Student: What is the target?

Tutor: It is FlgA, the flagellar basal body P-ring formation protein, from a bacterium of the Telluria group, or possibly one domain of it. The binder is a nanobody.

Student: Here is the target sequence: MFNKRILPRFLTLLLIGTTKVSWSAPVAPDKLVAQVQQAAQQELKRHAELSNWSEPQFEVEVVRNTRPIGPCNAAPRVEAADVRSPARMRFVAICPDAGGWRYDFVTRAKISARVVVAANDLSSGKTVSAEDVLLERHDITGTPDAFSDLAAVQELATRRTIRAGDVIRANMLVAPTLVKRGEPVRIVAKRDQIEVSMGGEALDTGARGATIRVKNASGVTIRARVTELGQVEPVD

And here is the starting nanobody: QVQLVESGGALVQPGGSLRLSCAASGFTSEILIMRWYRQAPGKEREWVAGMKVFNDKTSYEDSVKGRFTISRDDARNTVYLQMNSLKPEDTAVYYCNVIADGQYWGQGTQVTVSS

Structure prediction before any mutation:
């Protein structure tokens, strides 16, 4: 009479492990836009350095859309897609996750700098003097080829009329006229180390290297190349 | 297409000399001005020397006068910068700049003056 009740209990401990559920948080739209804006600001700084703009200022806007932005575990990155035009650039935001996303962004910018402007009206063909130009802050978004330096434009001539306050651009300028129609000129010919000169009258206007008609001291019309101020050499 | 290609940048000792070249190609308009600029690390790009093509008039920044000479070869549309008596302060990327129907820049060439 005795009840044998001892089974060795094999205790199988079932551990219910807590699994960490990792959430891919949605990317905050404003944070991604700030990333794009920062990328655009950096690109505009590079453009300004390459273009040698003086005291450049940028107003950058990221063109918004209502497109939902998907989740991303890694930090999204922003890459330049088209940055050739500083005023309107394209960027791509990339989630590097497997099965991630790519979103395009457009940025617009207004760009200003201190640039050379006309201080007064300049008629066509005028040689630019120091008093004709000054530095002024202007919007250069449409005129990225403006000058930052007063000396660069001096002694060049205007190709066309330039109004006071206009930004001076390279395509408005030409080499100055060295010989004017109706002016006396020196006709210089060099033969065998001997230089011979005579007087004449220009029948055409020309800059250095231009071939013009010249009436020589004998009354004969010749063709001559402009070499210096008031000086030509015969052609042929 | 317009191209400006600088060459001749190198590492040299103080007191040494270098000659930089800038080959201009693809211009269909008259070149009006040819210039050299430089940019030291952490500084703004600064003008060094210039030449007005129509009268060969040259000009220089004060710190390089008497040491640097700008010149050009008409036949090849090439501008040069002869740099003599080089100092550590001359260390920079040197850029070619051309004014014609627009303003054009090269990609630069590195000059390093160090013992």
């Amino acid at each position: 009479m005795f009840n044998k009740r001892i089974l060795p209990r094999f205790l199988t401990l079932l551990l219910i492990g807590t699994t960490k559920v990792s959430w891919s948080a949605p990317v905050a739209p404003d944070k991604l836009v700030a990333q794009v804006q920062q990328a655009a600001q950096q690109e505009l700084k590079r453009h300004a350095e390459l273009s040698n703009w003086s005291e450049p200022q940028f107003e950058v806007e990221v063109v918004r859309n209502t497109r939902p932005i998907g989740p991303c575990n890694a930090a999204p990155r922003v890459e330049a897609a088209d940055v050739r035009s500083p005023a309107r650039m394209r960027f791509v935001a990339i989630c590097p996750d497997a099965g991630g996303w790519r979103y395009d962004f457009v940025t617009r910018a207004k760009i200003s700098a201190r640039v050379v402007v006309a201080a007064n009206d300049l008629s066509s063909g005028k040689t630019v003097s120091a008093e004709d130009v000054l530095l002024e802050r202007h919007d250069i978004t449409g005129t990225p080829d403006a000058f930052s330096d007063l000396a660069a434009v001096q002694e060049l001539a205007t190709r066309r009329t330039i109004r006071a306050g206009d930004v001076i651009r390279a395509n408005m300028l030409v080499a100055p006229t060295l010989v004017k129609r109706g002016e006396p000129v020196r006709i210089v010919a060099k033969r065998d180390q001997i230089e011979v000169s005579m007087g004449g009258e220009a029948l055409d206007t020309g800059a250095r290297g231009a071939t013009i008609r010249v009436k020589n001291a004998s009354g004969v019309t010749i063709r001559a190349r402009v070499t210096e101020l008031g000086q030509v050499e015969p052609v042929d | 297409q317009v191209q400006l290609v600088e060459s001749g940048g190198a590492l040299v000792q103080p007191g040494g000399s270098l000659r930089l070249s800038c080959a201009a190609s693809g211009f269909t308009s008259e070149i009006l001005i040819m210039r050299w600029y430089r940019q030291a690390p952490g500084k703004e790009r600064e003008w060094v020397a210039g030449m007005k093509v129509f009268n060969d008039k040259t000009s220089y920044e004060d710190s390089v006068k008497g040491r640097f000479t700008i010149s050009r070869d008409d036949a090849r549309n090439t501008v040069y910068l002869q740099m003599n008596s080089l100092k550590p302060e001359d260390t920079a990327v040197y850029y070619c700049n051309v004014i014609a129907d627009g303003q054009y820049w090269g990609q630069g060439t590195q000059v390093t003056v160090s013992s």

Numbering straight along each chain, where is the site?

Tutor: It covers target residues 49 to 52, much of 145 to 156 and 170 to 178, and the area around Arg208, mixing hydrophobic and charged side chains. All structures and outcomes here are computed, and no measurement confirms which way binding changes.

Student: The first step mutates the binder's CDR3: Ile99 to Pro and Gly102 to His. What happens?

Tutor: The pair is predicted to be strongly deleterious. Ile99 rests against the target's Phe147 and Gly102 grazes its Ala170, but the variant has no reliable binding pose. Proline may distort the loop, or histidine may crowd it.

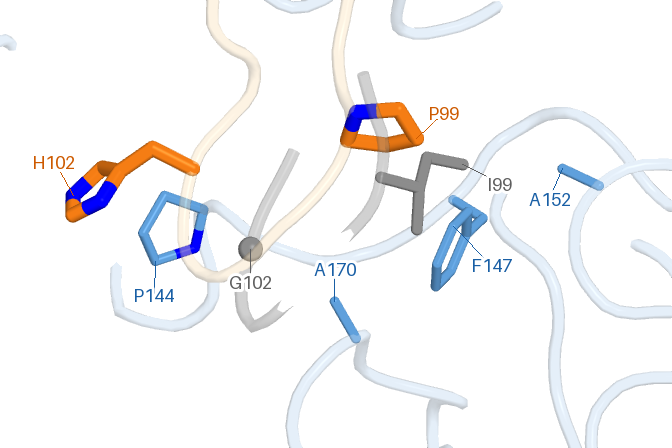
Ile99 to Pro and Gly102 to His near the target's Phe147 and Ala170, with old side chains gray, new ones orange and target residues blue. The close-ups each come from a single predicted structure, whose polar contacts are dashed; the text counts only contacts that most of the models share.

Student: What about Asn55 to Arg with Asp56 to Gly, in CDR2?

Tutor: That is predicted to be damaging. Arg55 forms a salt bridge to the target's Glu155, which asparagine only brushed, while Gly56 gives up the bridge to its Arg208. A new charge pair does not guarantee a gain.

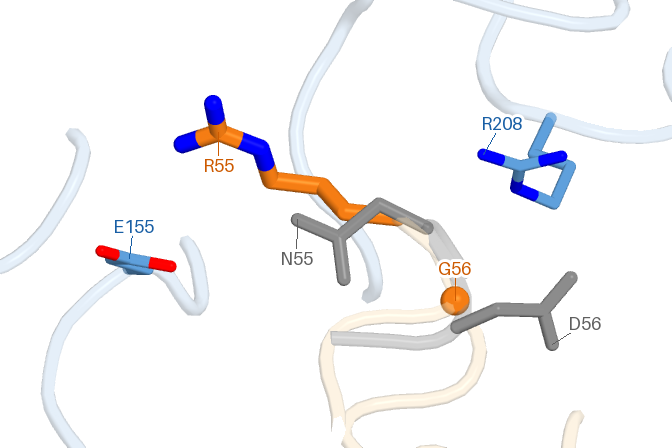
Asn55 to Arg and Asp56 to Gly beside the target's Glu155 and Arg208.

Student: And Lys57 to Ser in CDR2, with Ile99 to Phe in CDR3?

Tutor: Together they are predicted to be severely damaging, and no trustworthy complex emerges. Serine cannot keep Lys57's salt bridge to the target's Glu155, and a rigid ring may not fit where Ile99 meets Phe147. Either could be responsible.

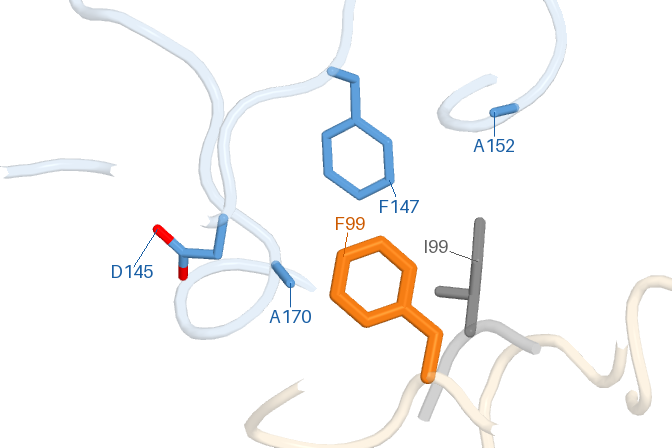
Ile99 to Phe near the target's Phe147 and Ala152.

Student: How does Lys52 to Asn, in CDR2, fare alone?

Tutor: It is predicted to be highly deleterious. Lys52 also pairs with the target's Glu155, and with the shorter, uncharged asparagine the pose becomes uncertain. I infer that lysine's charge and reach help position this loop.

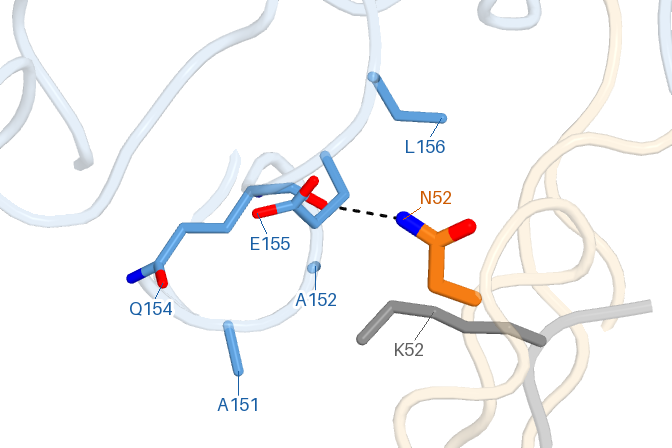
Lys52 to Asn near the target's Glu155 and Leu156.

Student: What of its neighbour, Val53 to Ala?

Tutor: This mutation is predicted to be neutral. Both side chains only skim the target's Arg208, so there is probably little to lose. In the binder's framework, Tyr37 gains a hydrogen bond to the target's Asp149, while Arg45 loses hold of its Leu50. The starting design stays the best design so far.

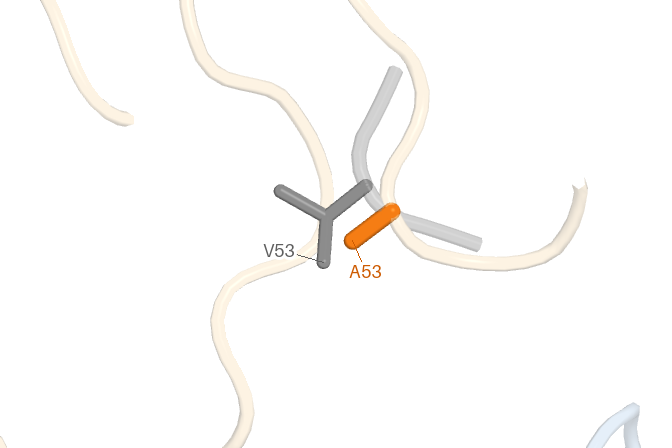
Val53 to Ala, with no target residue close enough to be drawn.

Student: Next come Leu32 to Asn in CDR1 and Phe54 to Tyr in CDR2.

Tutor: The combination is predicted to be very damaging. Leu32 nestles against the target's Leu156, Leu173, Val174 and Ala175, and Phe54 lies on Glu155, Leu156, Ala175 and Pro176. The variant has no dependable pose. A polar amide seems ill suited to Leu32's greasy surroundings, though this step cannot separate the mutations.

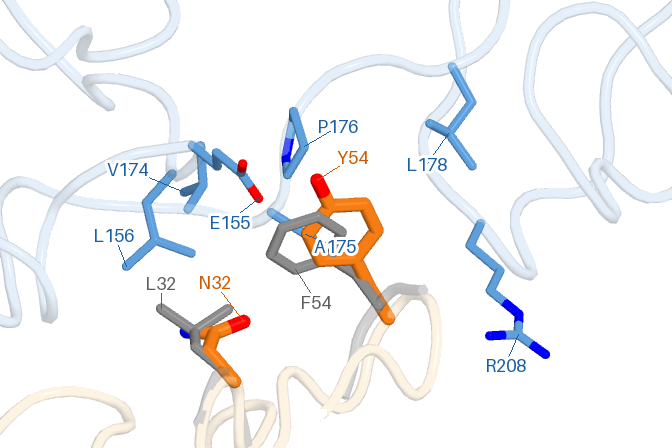
Phe54 to Tyr and Leu32 to Asn, laid onto the earlier design's pose, near the target's Leu156, Val174, Ala175 and Pro176.

Student: And Leu32 to Ser by itself?

Tutor: That too is predicted to be strongly deleterious, with no convincing placement on the target. Small, polar serine cannot cover the hydrophobic patch as leucine does. This isolates the position and suggests that Leu32 is an anchor.

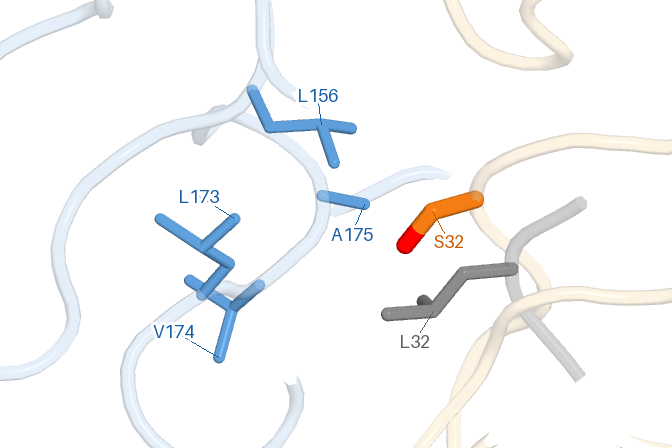
Leu32 to Ser facing the target's Leu156, Leu173, Val174 and Ala175.

Student: What do Lys57 to Arg and, in CDR3, Asp101 to Gly do?

Tutor: They are predicted to be tolerated, with no real gain. Arginine keeps the positive charge and the bridge to the target's Glu155, while position 101 stays marginal to Ala170 and Asn171. The binder's Trp105 gains a hydrogen bond to the backbone of the target's Ser51, and Arg45 lets go of Leu50. Neither mutation is kept.

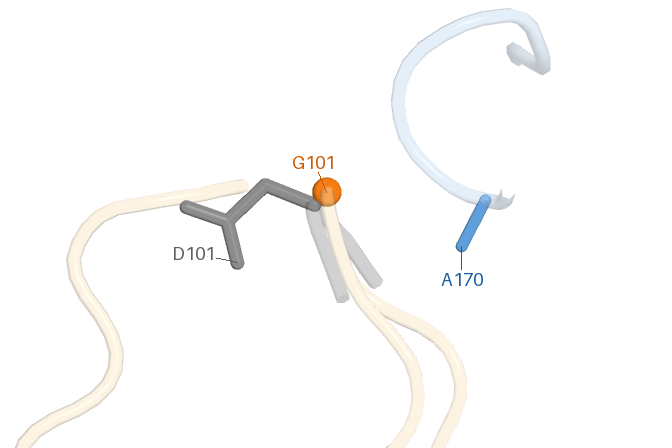
Asp101 to Gly near the target's Ala170.

Student: How about Gly102 to Ser, in CDR3?

Tutor: It is predicted to be beneficial, and this becomes the best design so far. Glycine only grazes the target's Ala170, whereas serine also brushes Asp145, and Trp105 again bonds to the Ser51 backbone. These modest changes do not fully explain the gain, but a small polar side chain may steady the loop without crowding it.

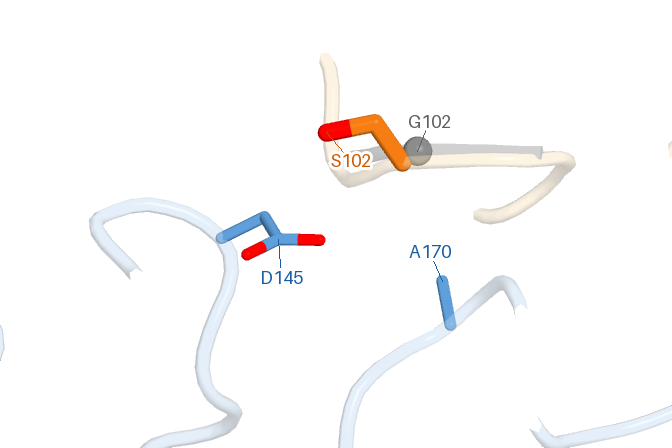
Gly102 to Ser near the target's Asp145 and Ala170.

Student: With Ser102 in place, what does Phe54 to Leu do?

Tutor: The change is predicted to be severely deleterious. The ring lies across the target's Leu156, Ala175 and Pro176, and with leucine no credible pose remains. In this version of CDR2, the smaller, branched side chain apparently cannot replace that flat surface.

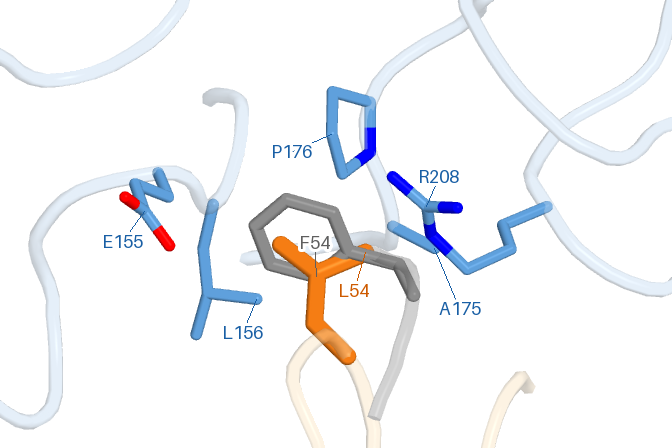
Phe54 to Leu near the target's Leu156, Ala175 and Pro176.

Student: And Glu30 to Gly in CDR1, with Asp101 to Tyr?

Tutor: This pair is predicted to be highly damaging, leaving the binding mode unresolved. Glu30 hardly meets the target's Ala175, and Asp101 only skirts Asp145, Ala170 and Asn171, so lost contacts explain little. Glycine might loosen CDR1, or tyrosine might be too bulky.

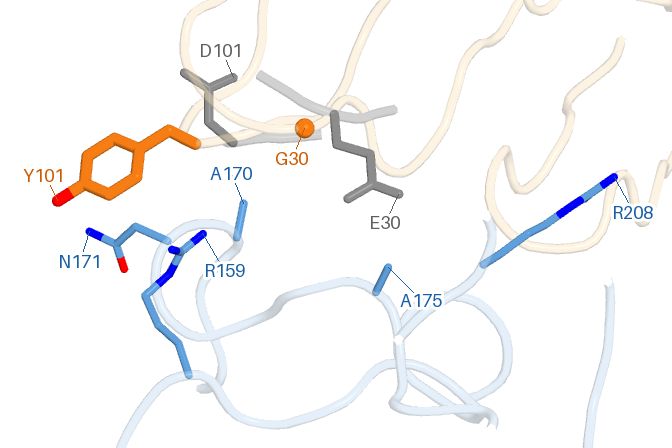
Asp101 to Tyr and Glu30 to Gly near the target's Ala170, Asn171 and Ala175.

Student: What about Asp56 to Asn?

Tutor: It is predicted to be neutral and is not carried forward. The salt bridge to the target's Arg208 disappears, and asparagine makes no lasting contact instead. That bridge seems dispensable, so its loss alone may not explain the earlier result with Arg55 and Gly56.

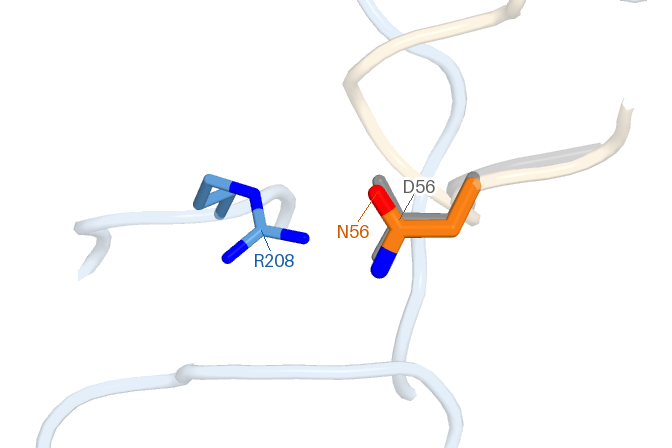
Asp56 to Asn beside the target's Arg208.

Student: And Asn55 to Asp with Asp56 to Glu?

Tutor: These are predicted to be deleterious. Asp55 puts a negative charge near the target's Glu155, and Glu56 fails to hold Arg208, although Trp105 gains a hydrogen bond to the Leu50 backbone. Since losing the bridge was tolerated before, repulsion is the likelier cause, though it is not isolated.

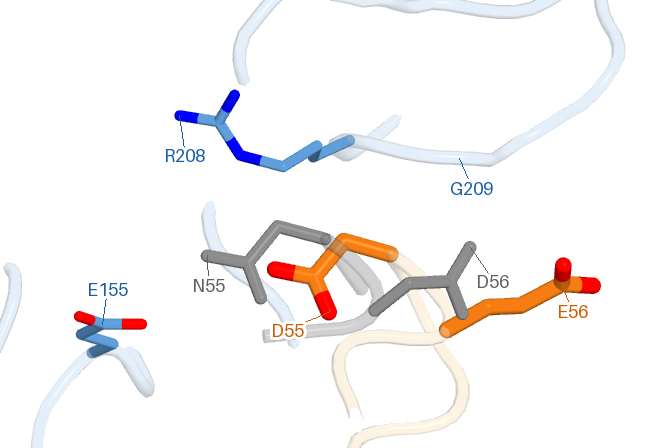
Asn55 to Asp and Asp56 to Glu near the target's Glu155 and Arg208.

Student: What happens with Ile33 to Asn in CDR1, plus Phe54 to Tyr?

Tutor: The pair is predicted to be advantageous, and both join Ser102 in the best design so far. Position 33 trades packing on the target's Leu156 for a hydrogen bond to the Ala152 backbone. Tyr54 leaves Leu156 but stays on Ala175 and Pro176, and it hydrogen-bonds to the backbone of Glu155, while its own backbone bonds to Arg208. Satisfying the target's backbone groups may be what helps, but neither mutation can take sole credit. The result also points toward Asn32 as the problem when Tyr54 first appeared.

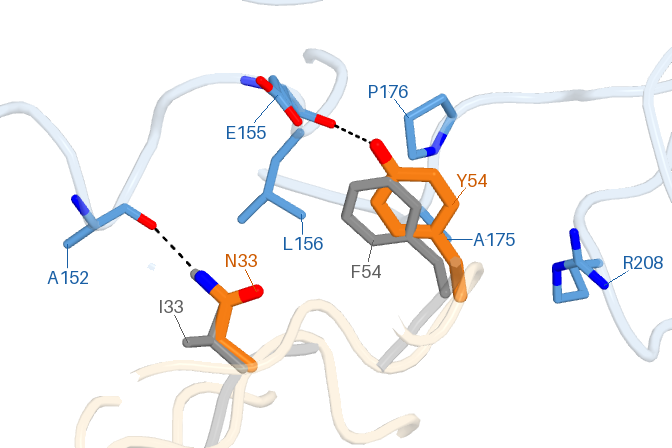
Phe54 to Tyr and Ile33 to Asn near the target's Ala152, Glu155, Ala175 and Pro176.

Student: From there, what about Tyr54 to Leu with Thr58 to Pro, both in CDR2?

Tutor: They are predicted to be beneficial, and both are kept. Leu54 leaves the target's Ala175 and sits against Thr127, Glu155 and Pro176, with its backbone bonding to Glu155, Arg208 and the backbone of Leu229. The binder's Val53 now packs on Glu155 and Leu156 and bonds to Glu155 through its backbone. Asn33's hydrogen bond and Lys57's salt bridge are lost.

Position 58 makes no steady contact before or after, so proline may act by reshaping the loop. Leu54 fared badly alongside Ile33 and Thr58, so its value appears to depend on its surroundings.

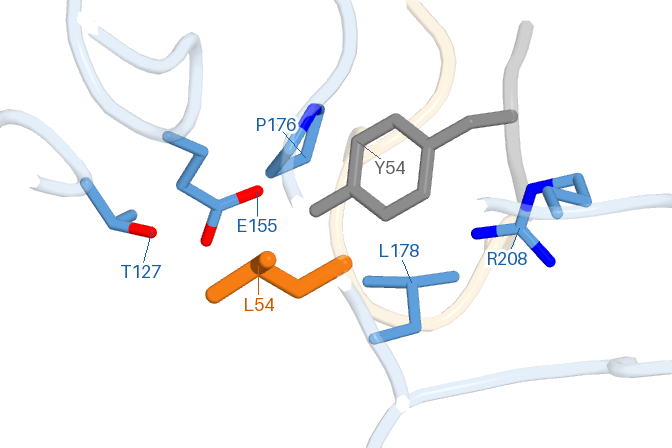
Tyr54 to Leu, with the old binder laid onto the new pose, near the target's Thr127, Glu155, Pro176 and Arg208.

Student: Which design is best overall?

Tutor: This one, carrying Asn33, Leu54, Pro58 and Ser102. It is predicted to bind far better than the start, with a confidently modelled interface. Its sequence is: QVQLVESGGALVQPGGSLRLSCAASGFTSEILNMRWYRQAPGKEREWVAGMKVLNDKPSYEDSVKGRFTISRDDARNTVYLQMNSLKPEDTAVYYCNVIADSQYWGQGTQVTVSS

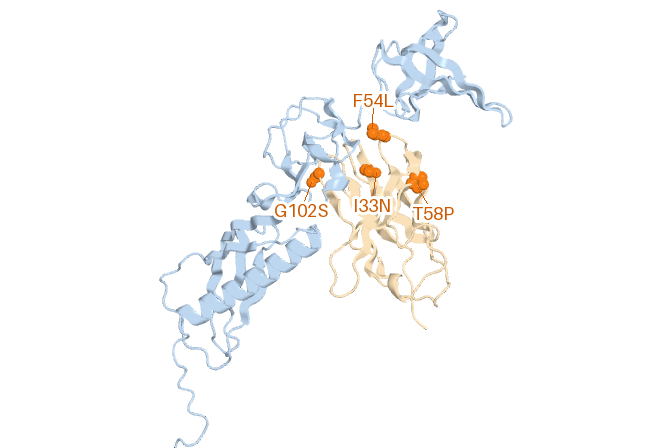
The final complex, with the target pale blue, the binder pale orange and side chains that differ from the start as orange spheres.

Student: So what does this target want from a binder?

Tutor: The predictions favor a hydrophobic anchor like Leu32 on the target's Leu156 and residues 173 to 175. They favor nonpolar side chains at binder positions 53 and 54, with the backbone free to bond to Glu155, Arg208 and Leu229. Position 54 prefers a ring in the original loop, but takes leucine alongside Asn33 and Pro58.

In CDR3, they favor small, polar Ser102, which ends up hydrogen-bonded to the target's Asp145, with Ile99 and Gln103 against Phe147. The binder's Arg35 and Tyr37 hold the target's Asp149, while Arg45 and Trp105 meet residues 49 to 52.

The predictions argue against polar residues at 32 and probably against negative charge near Glu155. Replacing Lys52 is risky, although its bridge is not among the final contacts, and so is changing Ile99, though that was only tried in pairs. The salt bridge to Arg208 appears optional.